# Reshaping a nanobody against a Teredinibacter turnerae carrier domain-containing protein

Our target was a carrier domain-containing protein from Teredinibacter turnerae, possibly just one domain of it: MDRQLVLNALVKAIKDVSPYAREEMEGWDEHRLENAYLVDLGVSSIDYCQIANIVMEQLDVHCSIDVFVQANNIRDIVTLFCSLNFPHSHKMSETKSQINF

Our starting binder was this nanobody: QVKLQQSGGGLVQPGGSLRLSCAASESIPNVEAEGWYRQAPGNQRELVATILSSGKTIYADSVKGRFTISRDNAKNTVYLQMNNLEPGDTAVYYCNLFILYGSTYSETYWGQGTQVTVSS

Co-folded model of the target and the binder:
């Protein structure tokens, strides 16, 4: 799974579900964004579950809510979702491009 | 190419313990997550435990407090210590490494699987 696609889906879901978090995140660079904890953005437990469901449906990934909530900051949530058994991870030879490192 | 060699597993009585190992054939840079999954007959493969590149460990609720994931960097090996095993833990266990190349794409390597059977 493309990390930027996962990050964008998560950030959009956070902003769509929590107007307070949307306001707090305005003008943040990616470093500050990725190190942010959802609890510090005022995301409630109900909002957390709604965010998880939106992202999991959009990315077509399977993950229980109790697993999702253990990843507390945006970076760890993105890493968790990228690491789950996504359809693209089944195609090892097809998903590799030669871009960098 | 990275190869993952699993060891451990087998038949154990309820309440027993097992330790699974997953050794990588070489040291790999850019590993973003390492984990254990399991699949019982008729079910989807599910996450059991993972270590993220940040060092954060995450467990399925059904194994939390009973299973411990750990890593030995010198041996390129990830372990799953399973205590107080229950019949519901019966499954084929798979380890994996998740490698993320920038923001564009990823690779996932799977071990061959090992059967764990909890039965009296």
């Amino acid at each position: 799974m493309d990390r930027q696609l996962v990050l964008n889906a998560l950030v959009k879901a956070i902003k769509d579900v929590s107007p307070y978090a949307r306001e707090e995140m305005e003008g943040w660079d990616e470093h500050r964004l990725e190190n942010a904890y959802l609890v510090d953005l005022g995301v409630s437990s109900i909002d957390y579950c709604q965010i998880a469901n939106i992202v999991m449906e959009q990315l077509d990934v399977h993950c229980s809510i109790d697993v999702f909530v253990q990843a507390n900051n945006i970076r760890d949530i993105v890493t968790l979702f990228c690491s789950l058994n996504f359809p693209h991870s089944h195609k090892m030879s097809e998903t590799k491009s030669q871009i960098n490192f | 190419q990275v190869k993952l060699q699993q060891s451990g597993g087998g038949l154990v009585q309820p309440g027993g313990s097992l330790r699974l190992s997953c050794a990588a054939s070489e040291s790999i840079p850019n590993v973003e997550a390492e984990g254990w999954y399991r699949q019982a007959p008729g079910n989807q493969r599910e996450l059991v435990a993972t270590i993220l590149s940040s060092g954060k460990t995450i467990y399925a609720d059904s194994v939390k407090g009973r299973f411990t994931i750990s890593r030995d960097n010198a041996k390129n090996t990830v372990y799953l210590q399973m205590n107080n095993l229950e019949p519901g833990d019966t499954a084929v266990y798979y380890c994996n490494l998740f490698i993320l190349y920038g923001s564009t794409y990823s690779e996932t390597y799977w071990g061959q699987g090992t059967q764990v059977t909890v039965s009296s």

Numbering runs sequentially along each chain, without an antibody scheme. At the outset, the binder's CDR2 lay across the target's helical residues from V67 to L80. Its framework met target D66, S83 and L84, while CDR3 reached C82, S83 and R3.

Every structure and binding effect here was computed, and none was measured. Each design was compared with the parent sequence, the best one up to that point.

## L52->F + T108->L

The grip of the L52->F + T108->L variant on the target was predicted to tighten. In CDR2, F52 covered target D76 and T79, as leucine had. In CDR3, threonine had only grazed target S89, whereas L108 settled against S83 and N85. The larger nonpolar side chains may have buried more surface, but the pose also shifted, giving binder E32 a salt bridge to target R75. Both replacements entered the parent sequence.

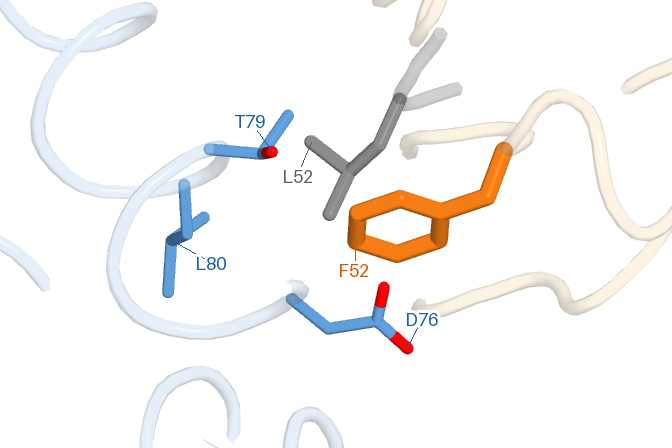
L52->F beside target D76, T79 and L80, with the old side chain gray, the new one orange and target residues blue. These views use one predicted model apiece and draw its polar contacts as dashes; the description keeps to bonds found in a majority of the models.

## S103->D + S106->N

The binder with S103->D + S106->N roughly matched the parent sequence in predicted binding. Within CDR3, D103 kept the backbone hydrogen bond to target R3 but brought its charge near target E34. N106 gave up serine's bond to the backbone of target M1. These apparent costs hardly registered, and the parent sequence stayed.

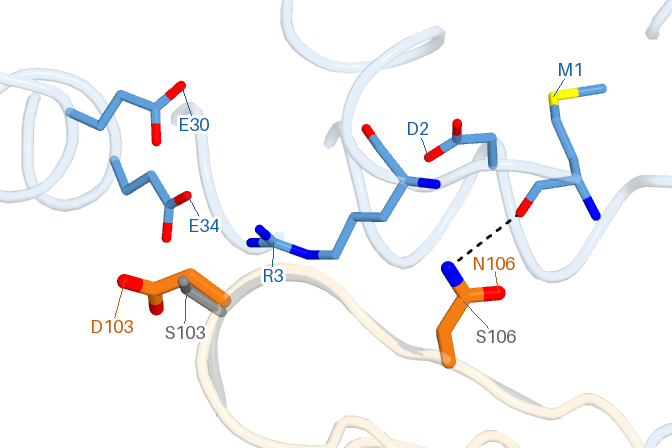
S103->D + S106->N near target M1, D2, R3, E30 and E34.

## I58->P + Y59->L + S103->H

With I58->P + Y59->L + S103->H, engagement with the target was expected to be impaired. In CDR2, isoleucine had covered target V67, Q70 and A71, while proline reached only Q70. L59 preserved the backbone bond to Q70, but H103 lost the one to target R3. Thinner packing at 58 was a plausible cause, though no replacement was isolated.

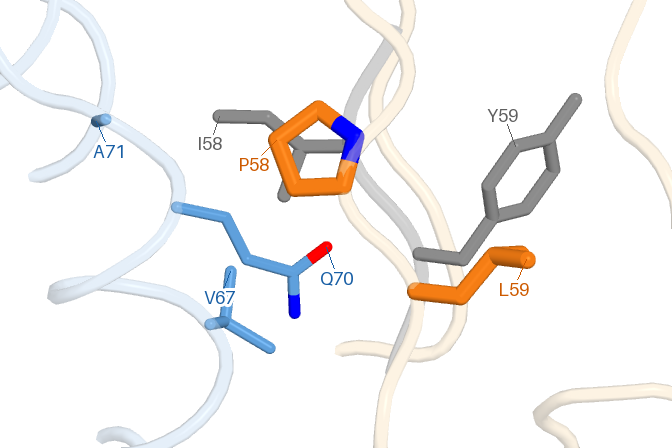
I58->P + Y59->L beside target V67, Q70 and A71.

## F52->L + K56->V + L108->N

The modelled grip loosened with F52->L + K56->V + L108->N. Consider what K56 had been doing in CDR2: it hydrogen-bonded to target N72 and the backbones of Q70 and A71, packed against A71, and formed a salt bridge with D76. Short, uncharged valine did none of this. L52 also lost target T79, N108 merely brushed target N85, and the pose moved.

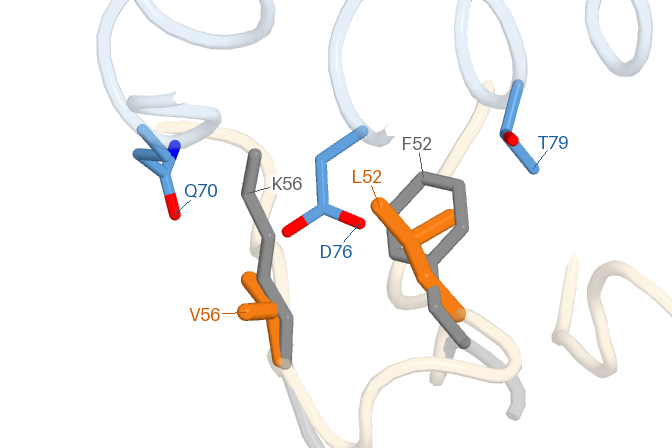
K56->V + F52->L near target Q70, D76 and T79, with the old binder laid onto the new pose.

## F52->Q + N96->Y

The binder with F52->Q + N96->Y was predicted to fall far short of the parent sequence. No reliable pose emerged, so we could only reason from what was removed: a ring against target D76 and T79, and a hydrogen bond from N96, at the base of CDR3, to the backbone of target S83. Tyrosine may have been too bulky there.

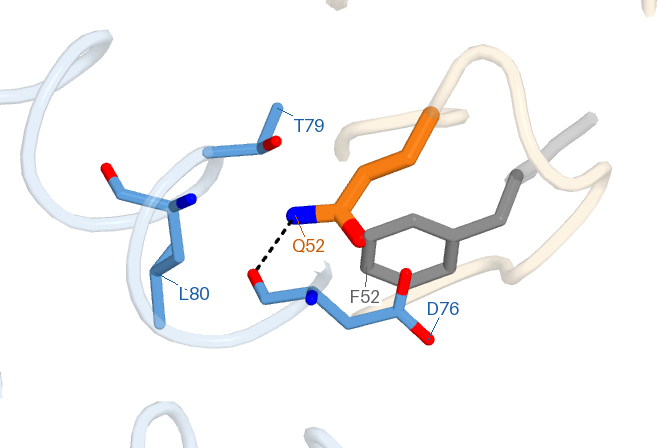
F52->Q with target D76, T79 and L80.

## Y59->L + F98->S

Taking on Y59->L + F98->S was expected to impair engagement. The backbone bond from 59 to target Q70 survived again. In CDR3, however, phenylalanine had rested on target T79 and C82, and serine scarcely reached S83. Serine was perhaps too short to replace that packing with another interaction, though losing Y59 may also have mattered.

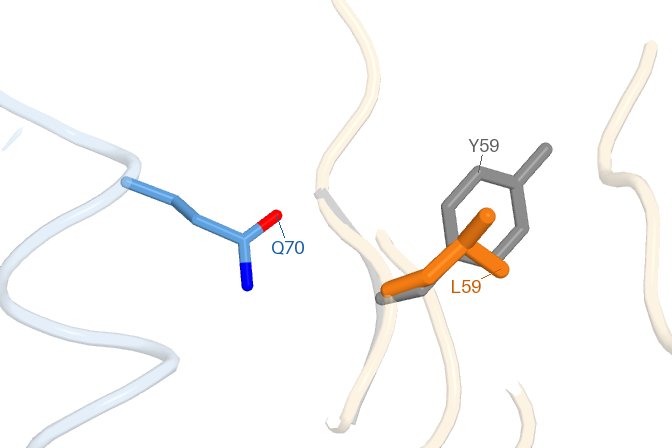
Y59->L beside target Q70.

## F52->G + I58->S

The predicted grip of the F52->G + I58->S variant loosened sharply, and the model found no dependable pose. These replacements stripped CDR2 of the side chains covering target D76 and T79 on one side, and V67, Q70 and A71 on the other. Presumably too little nonpolar surface remained to seat the loop.

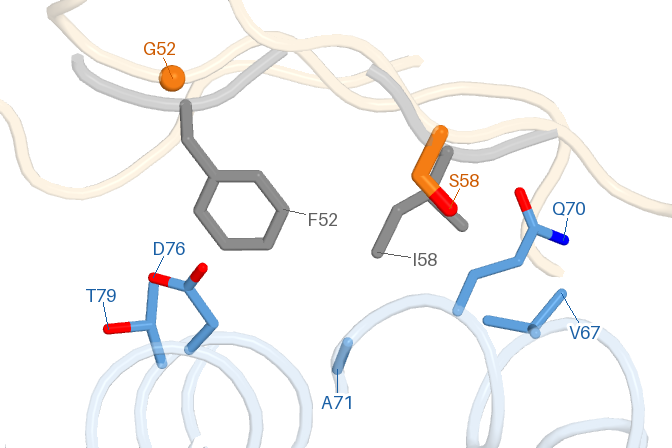
I58->S + F52->G near target V67, Q70, A71, D76 and T79, with the variant laid onto the earlier design's pose.

## T57->L + L100->A + L108->N

The binder with T57->L + L100->A + L108->N underperformed the parent sequence in the prediction. CDR2 position 57 stayed marginal to target Q70. In CDR3, alanine gave up leucine's packing against target R3, and N108 traded packing on target S83 and N85 for a hydrogen bond to the C82 backbone. That bond apparently did not repay the lost surface.

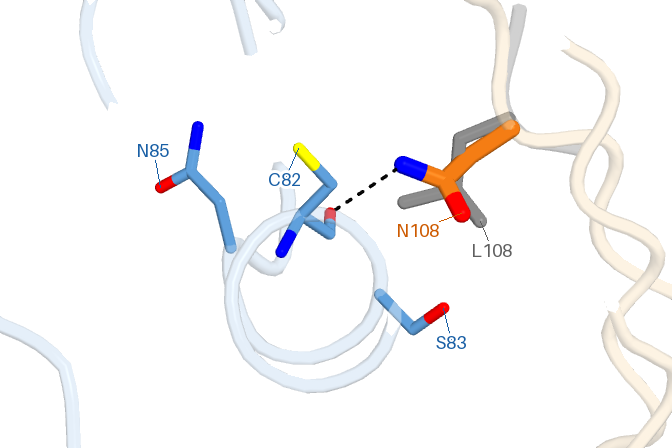
L108->N beside target C82, S83 and N85.

## S103->T + T104->D

With S103->T + T104->D, engagement was expected to be about preserved. T103 exchanged the backbone bond to target R3 for contact with E30 and E34. Position 104 went from skimming target R3 to skimming Q4. This stretch of CDR3 seemed tolerant of small polar side chains, and we kept the parent sequence.

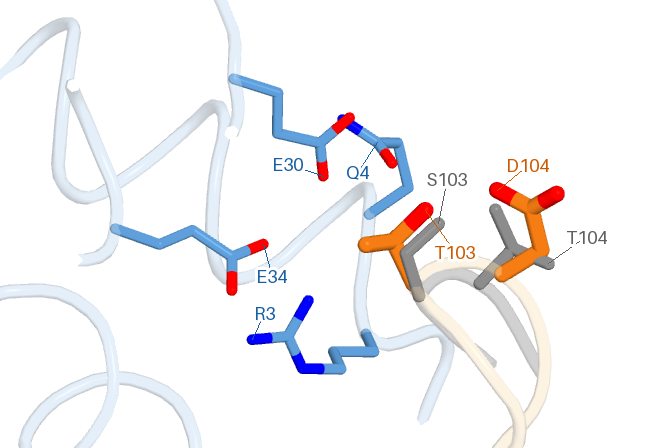
S103->T + T104->D near target R3, Q4, E30 and E34.

## K56->E + L100->D + T104->D

The computed grip loosened with K56->E + L100->D + T104->D. Notice the opposing charge effects. D100 replaced packing against target R3 with a salt bridge, while E56 abandoned lysine's network and put a negative charge beside target D76. D104 made no lasting contact. The damage at 56 probably outweighed any gain at 100.

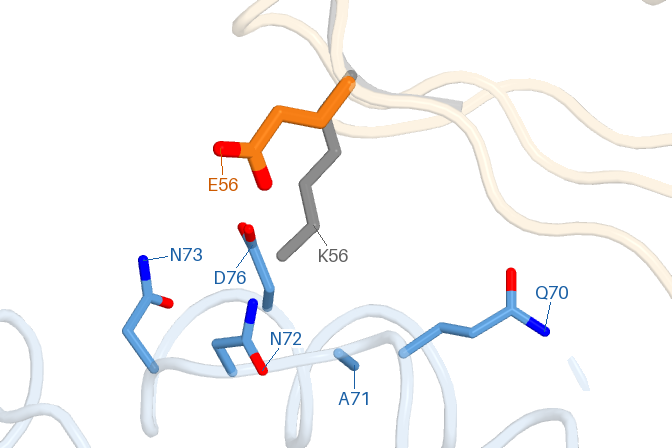
K56->E near target Q70, A71, N72, N73 and D76.

## F52->W + K56->F

The binder with F52->W + K56->F was predicted to underperform the parent sequence. Tryptophan hydrogen-bonded to target D76 and packed against D76 and L80, though no longer T79. F56 leaned on target Q70, but its ring could supply neither lysine's hydrogen bonds nor its charge. Aromatic bulk seemed a poor substitute in that polar spot.

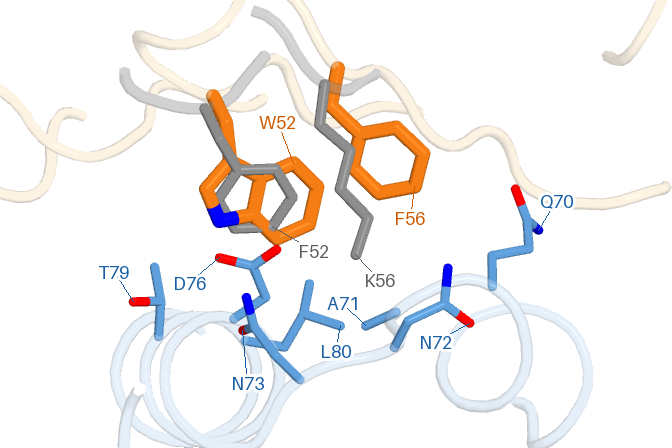
K56->F + F52->W beside target Q70 through N73, D76, T79 and L80.

## K56->T + I58->V

Adopting K56->T + I58->V was expected to impair engagement severely. Threonine hardly reached target Q70 or D76, and valine, a carbon shorter than isoleucine, kept V67 and Q70 but lost A71. Both positions had therefore let go of target A71, which may explain why the pose shifted.

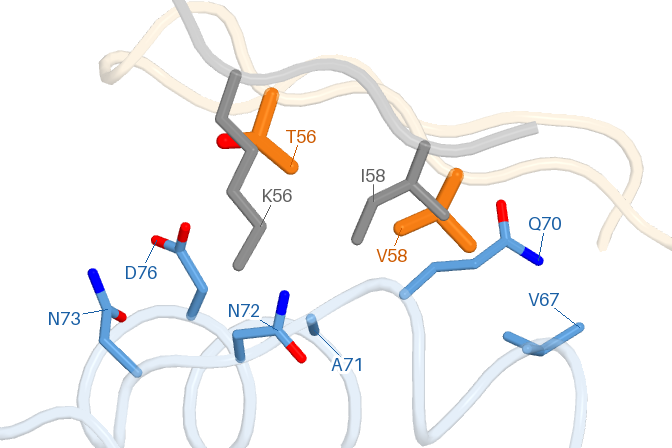
K56->T + I58->V near target V67, Q70 through N73, and D76.

## I28->V + K56->T

The grip of the I28->V + K56->T variant loosened in the model. CDR1 position 28 had no stable target contact before or after, so suspicion fell on T56, which again lost lysine's bonds. The drop was smaller than in the previous design, suggesting that keeping I58 had cushioned it.

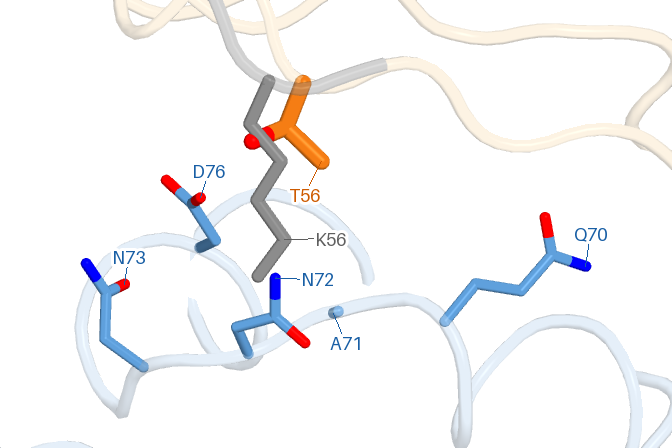
K56->T beside target Q70, A71, N72, N73 and D76.

## N96->V + S106->L

The binder with N96->V + S106->L was predicted to trail the parent sequence badly, with no trustworthy pose. Nonpolar side chains had replaced hydrogen-bonding partners for the backbones of target S83 and M1, respectively. Both designs that replaced N96 lost their pose, hinting that its amide mattered, although each carried another replacement.

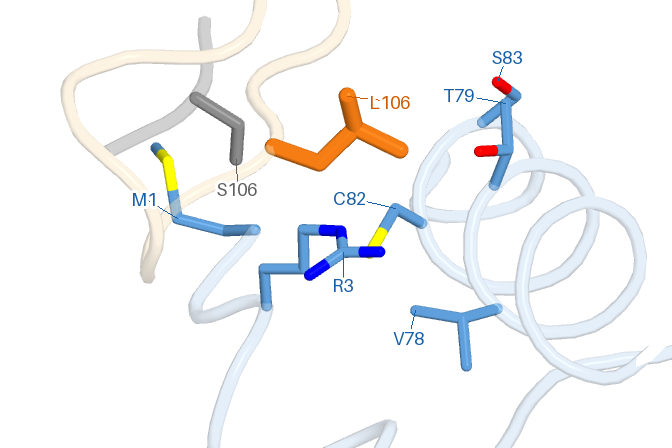
S106->L near target M1, R3, T79, C82 and S83, with the variant laid onto the earlier design's pose.

## I28->V + F98->N + Y105->M

With I28->V + F98->N + Y105->M, engagement was expected to be enhanced. N98 exchanged phenylalanine's packing for hydrogen bonds to target S83 and the T79 backbone, perhaps reaching where serine could not. In CDR3, M105 lay against target M1 and D2, where tyrosine had made no lasting contact, and binder T104 and S106 paired backbone to backbone with target R3 and M1. V28 made no steady contact. Credit could not be divided, and all three replacements joined the parent sequence.

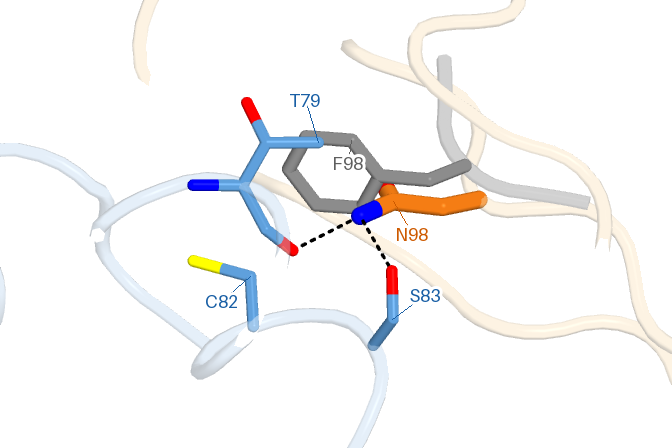
F98->N beside target T79, C82 and S83.

## A33->S + S106->T

The predicted grip loosened with A33->S + S106->T. In CDR1, S33 gained a hydrogen bond to target S83, which alanine had only grazed, while binder Y37 lost its bond to that residue's backbone. T106 kept serine's contacts with target M1 and C82. The contacts offered no clear explanation for the decline.

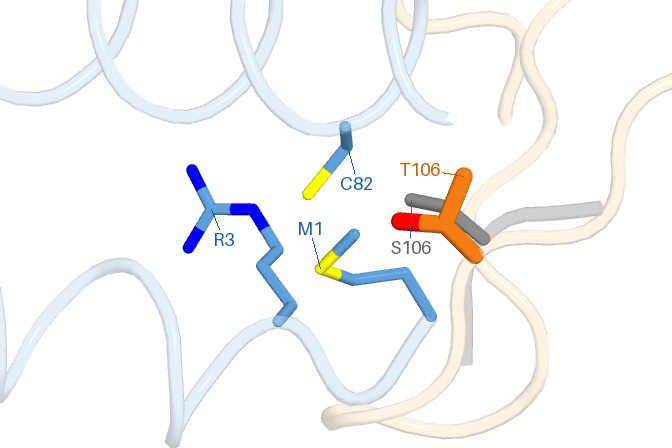
S106->T near target M1, R3 and C82.

## Y101->V + Y109->L

The binder with Y101->V + Y109->L was predicted to outbind the parent sequence. Neither CDR3 tyrosine had held the target steadily, nor did V101. But L109 packed against S97, Q98 and I99 in the target's C-terminal tail. Binder Q1 also bonded to target Q98, and binder V2 to the backbone of target I99. Leucine may have helped the tail settle. Both replacements were carried forward.

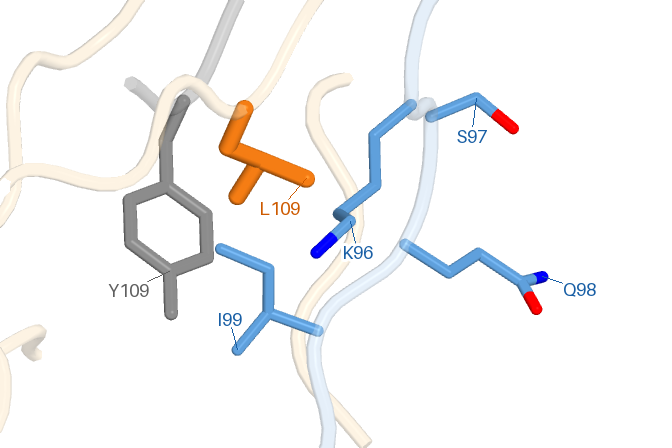
Y109->L beside target K96, S97, Q98 and I99.

## F52->I + K56->G + I99->W

Taking on F52->I + K56->G + I99->W was expected to impair engagement greatly. I52 still covered target D76 and T79 and added L80, but glycine erased the lysine network. In CDR3, W99 lost isoleucine's contact with target F101. The pose shifted and binder Q1 and V2 lost their bonds to the tail, so two separate regions probably suffered together.

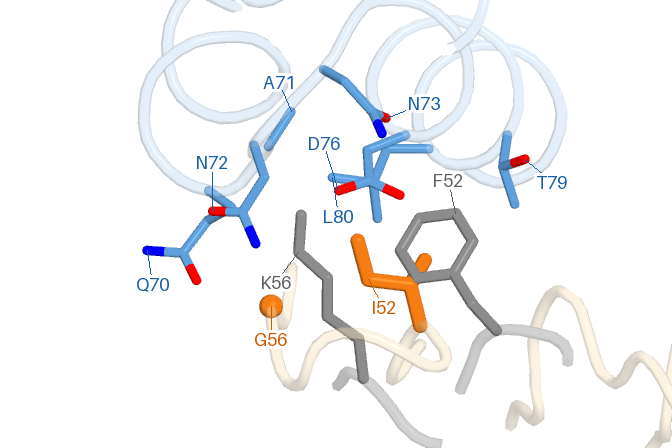
F52->I + K56->G near target Q70 through N73, D76, T79 and L80.

## Y59->T + L108->R

The modelled grip of the Y59->T + L108->R variant loosened sharply. T59 retained the backbone bond to target Q70, and R108 kept contact with target S83 while adding packing and a hydrogen bond at N85. Yet binder K56 lost target A71, and binder W110 lost its packing on target K96. Those distant losses may have mattered, since the local contacts did not explain the drop.

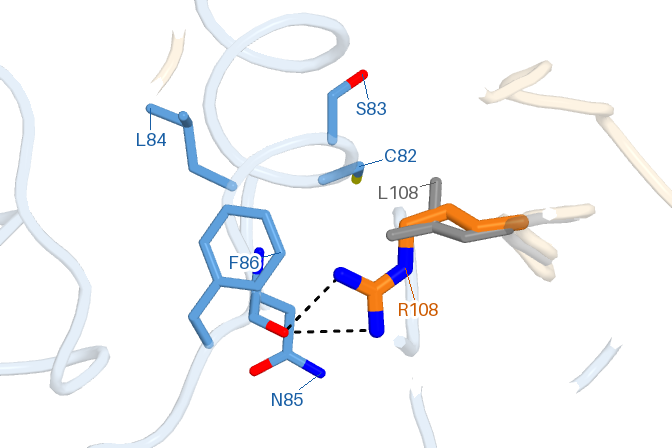
L108->R beside target C82, S83, L84, N85 and F86.

## The resulting sequence

The best design carried I28->V + L52->F + F98->N + Y101->V + Y105->M + L108 in place of threonine + Y109->L. It was predicted to bind far better than the start, with a confidently modelled interface.

Its sequence was: QVKLQQSGGGLVQPGGSLRLSCAASESVPNVEAEGWYRQAPGNQRELVATIFSSGKTIYADSVKGRFTISRDNAKNTVYLQMNNLEPGDTAVYYCNLNILVGSTMSELLWGQGTQVTVSS

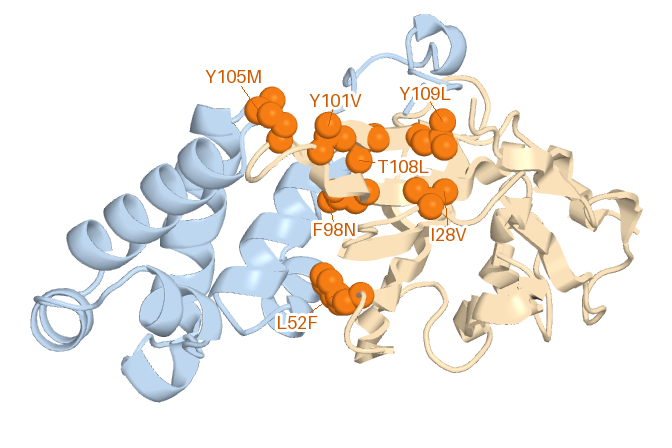
The whole final complex, with the target pale blue, the binder pale orange and side chains that differ from the start as orange spheres.

## What this target wants

On the helical face, the predictions favored a long, positive side chain at binder 56, with lysine bridging target D76 and bonding to Q70, A71 and N72. They favored nonpolar support around it, from binder F52 over target D76 and T79 and binder I58 against target Q70. Around target T79 and S83, they favored amides at binder 96 and 98, and leucine at 108.

At the target's two ends, they favored backbone pairing supported by nonpolar side chains. Binder M105 and L100 covered the N-terminus, while binder L109, I99, V28 and W110 met the C-terminal tail. Binder 103 and 104 looked more forgiving.

The predictions disfavored every design that replaced binder K56, I58, Y59 or N96, shrank F52, or put asparagine or arginine at 108. Since replacements always came in groups, these remained inferences about individual positions. They also argued against trading established packing for a new polar bond without checking what the rest of the interface lost.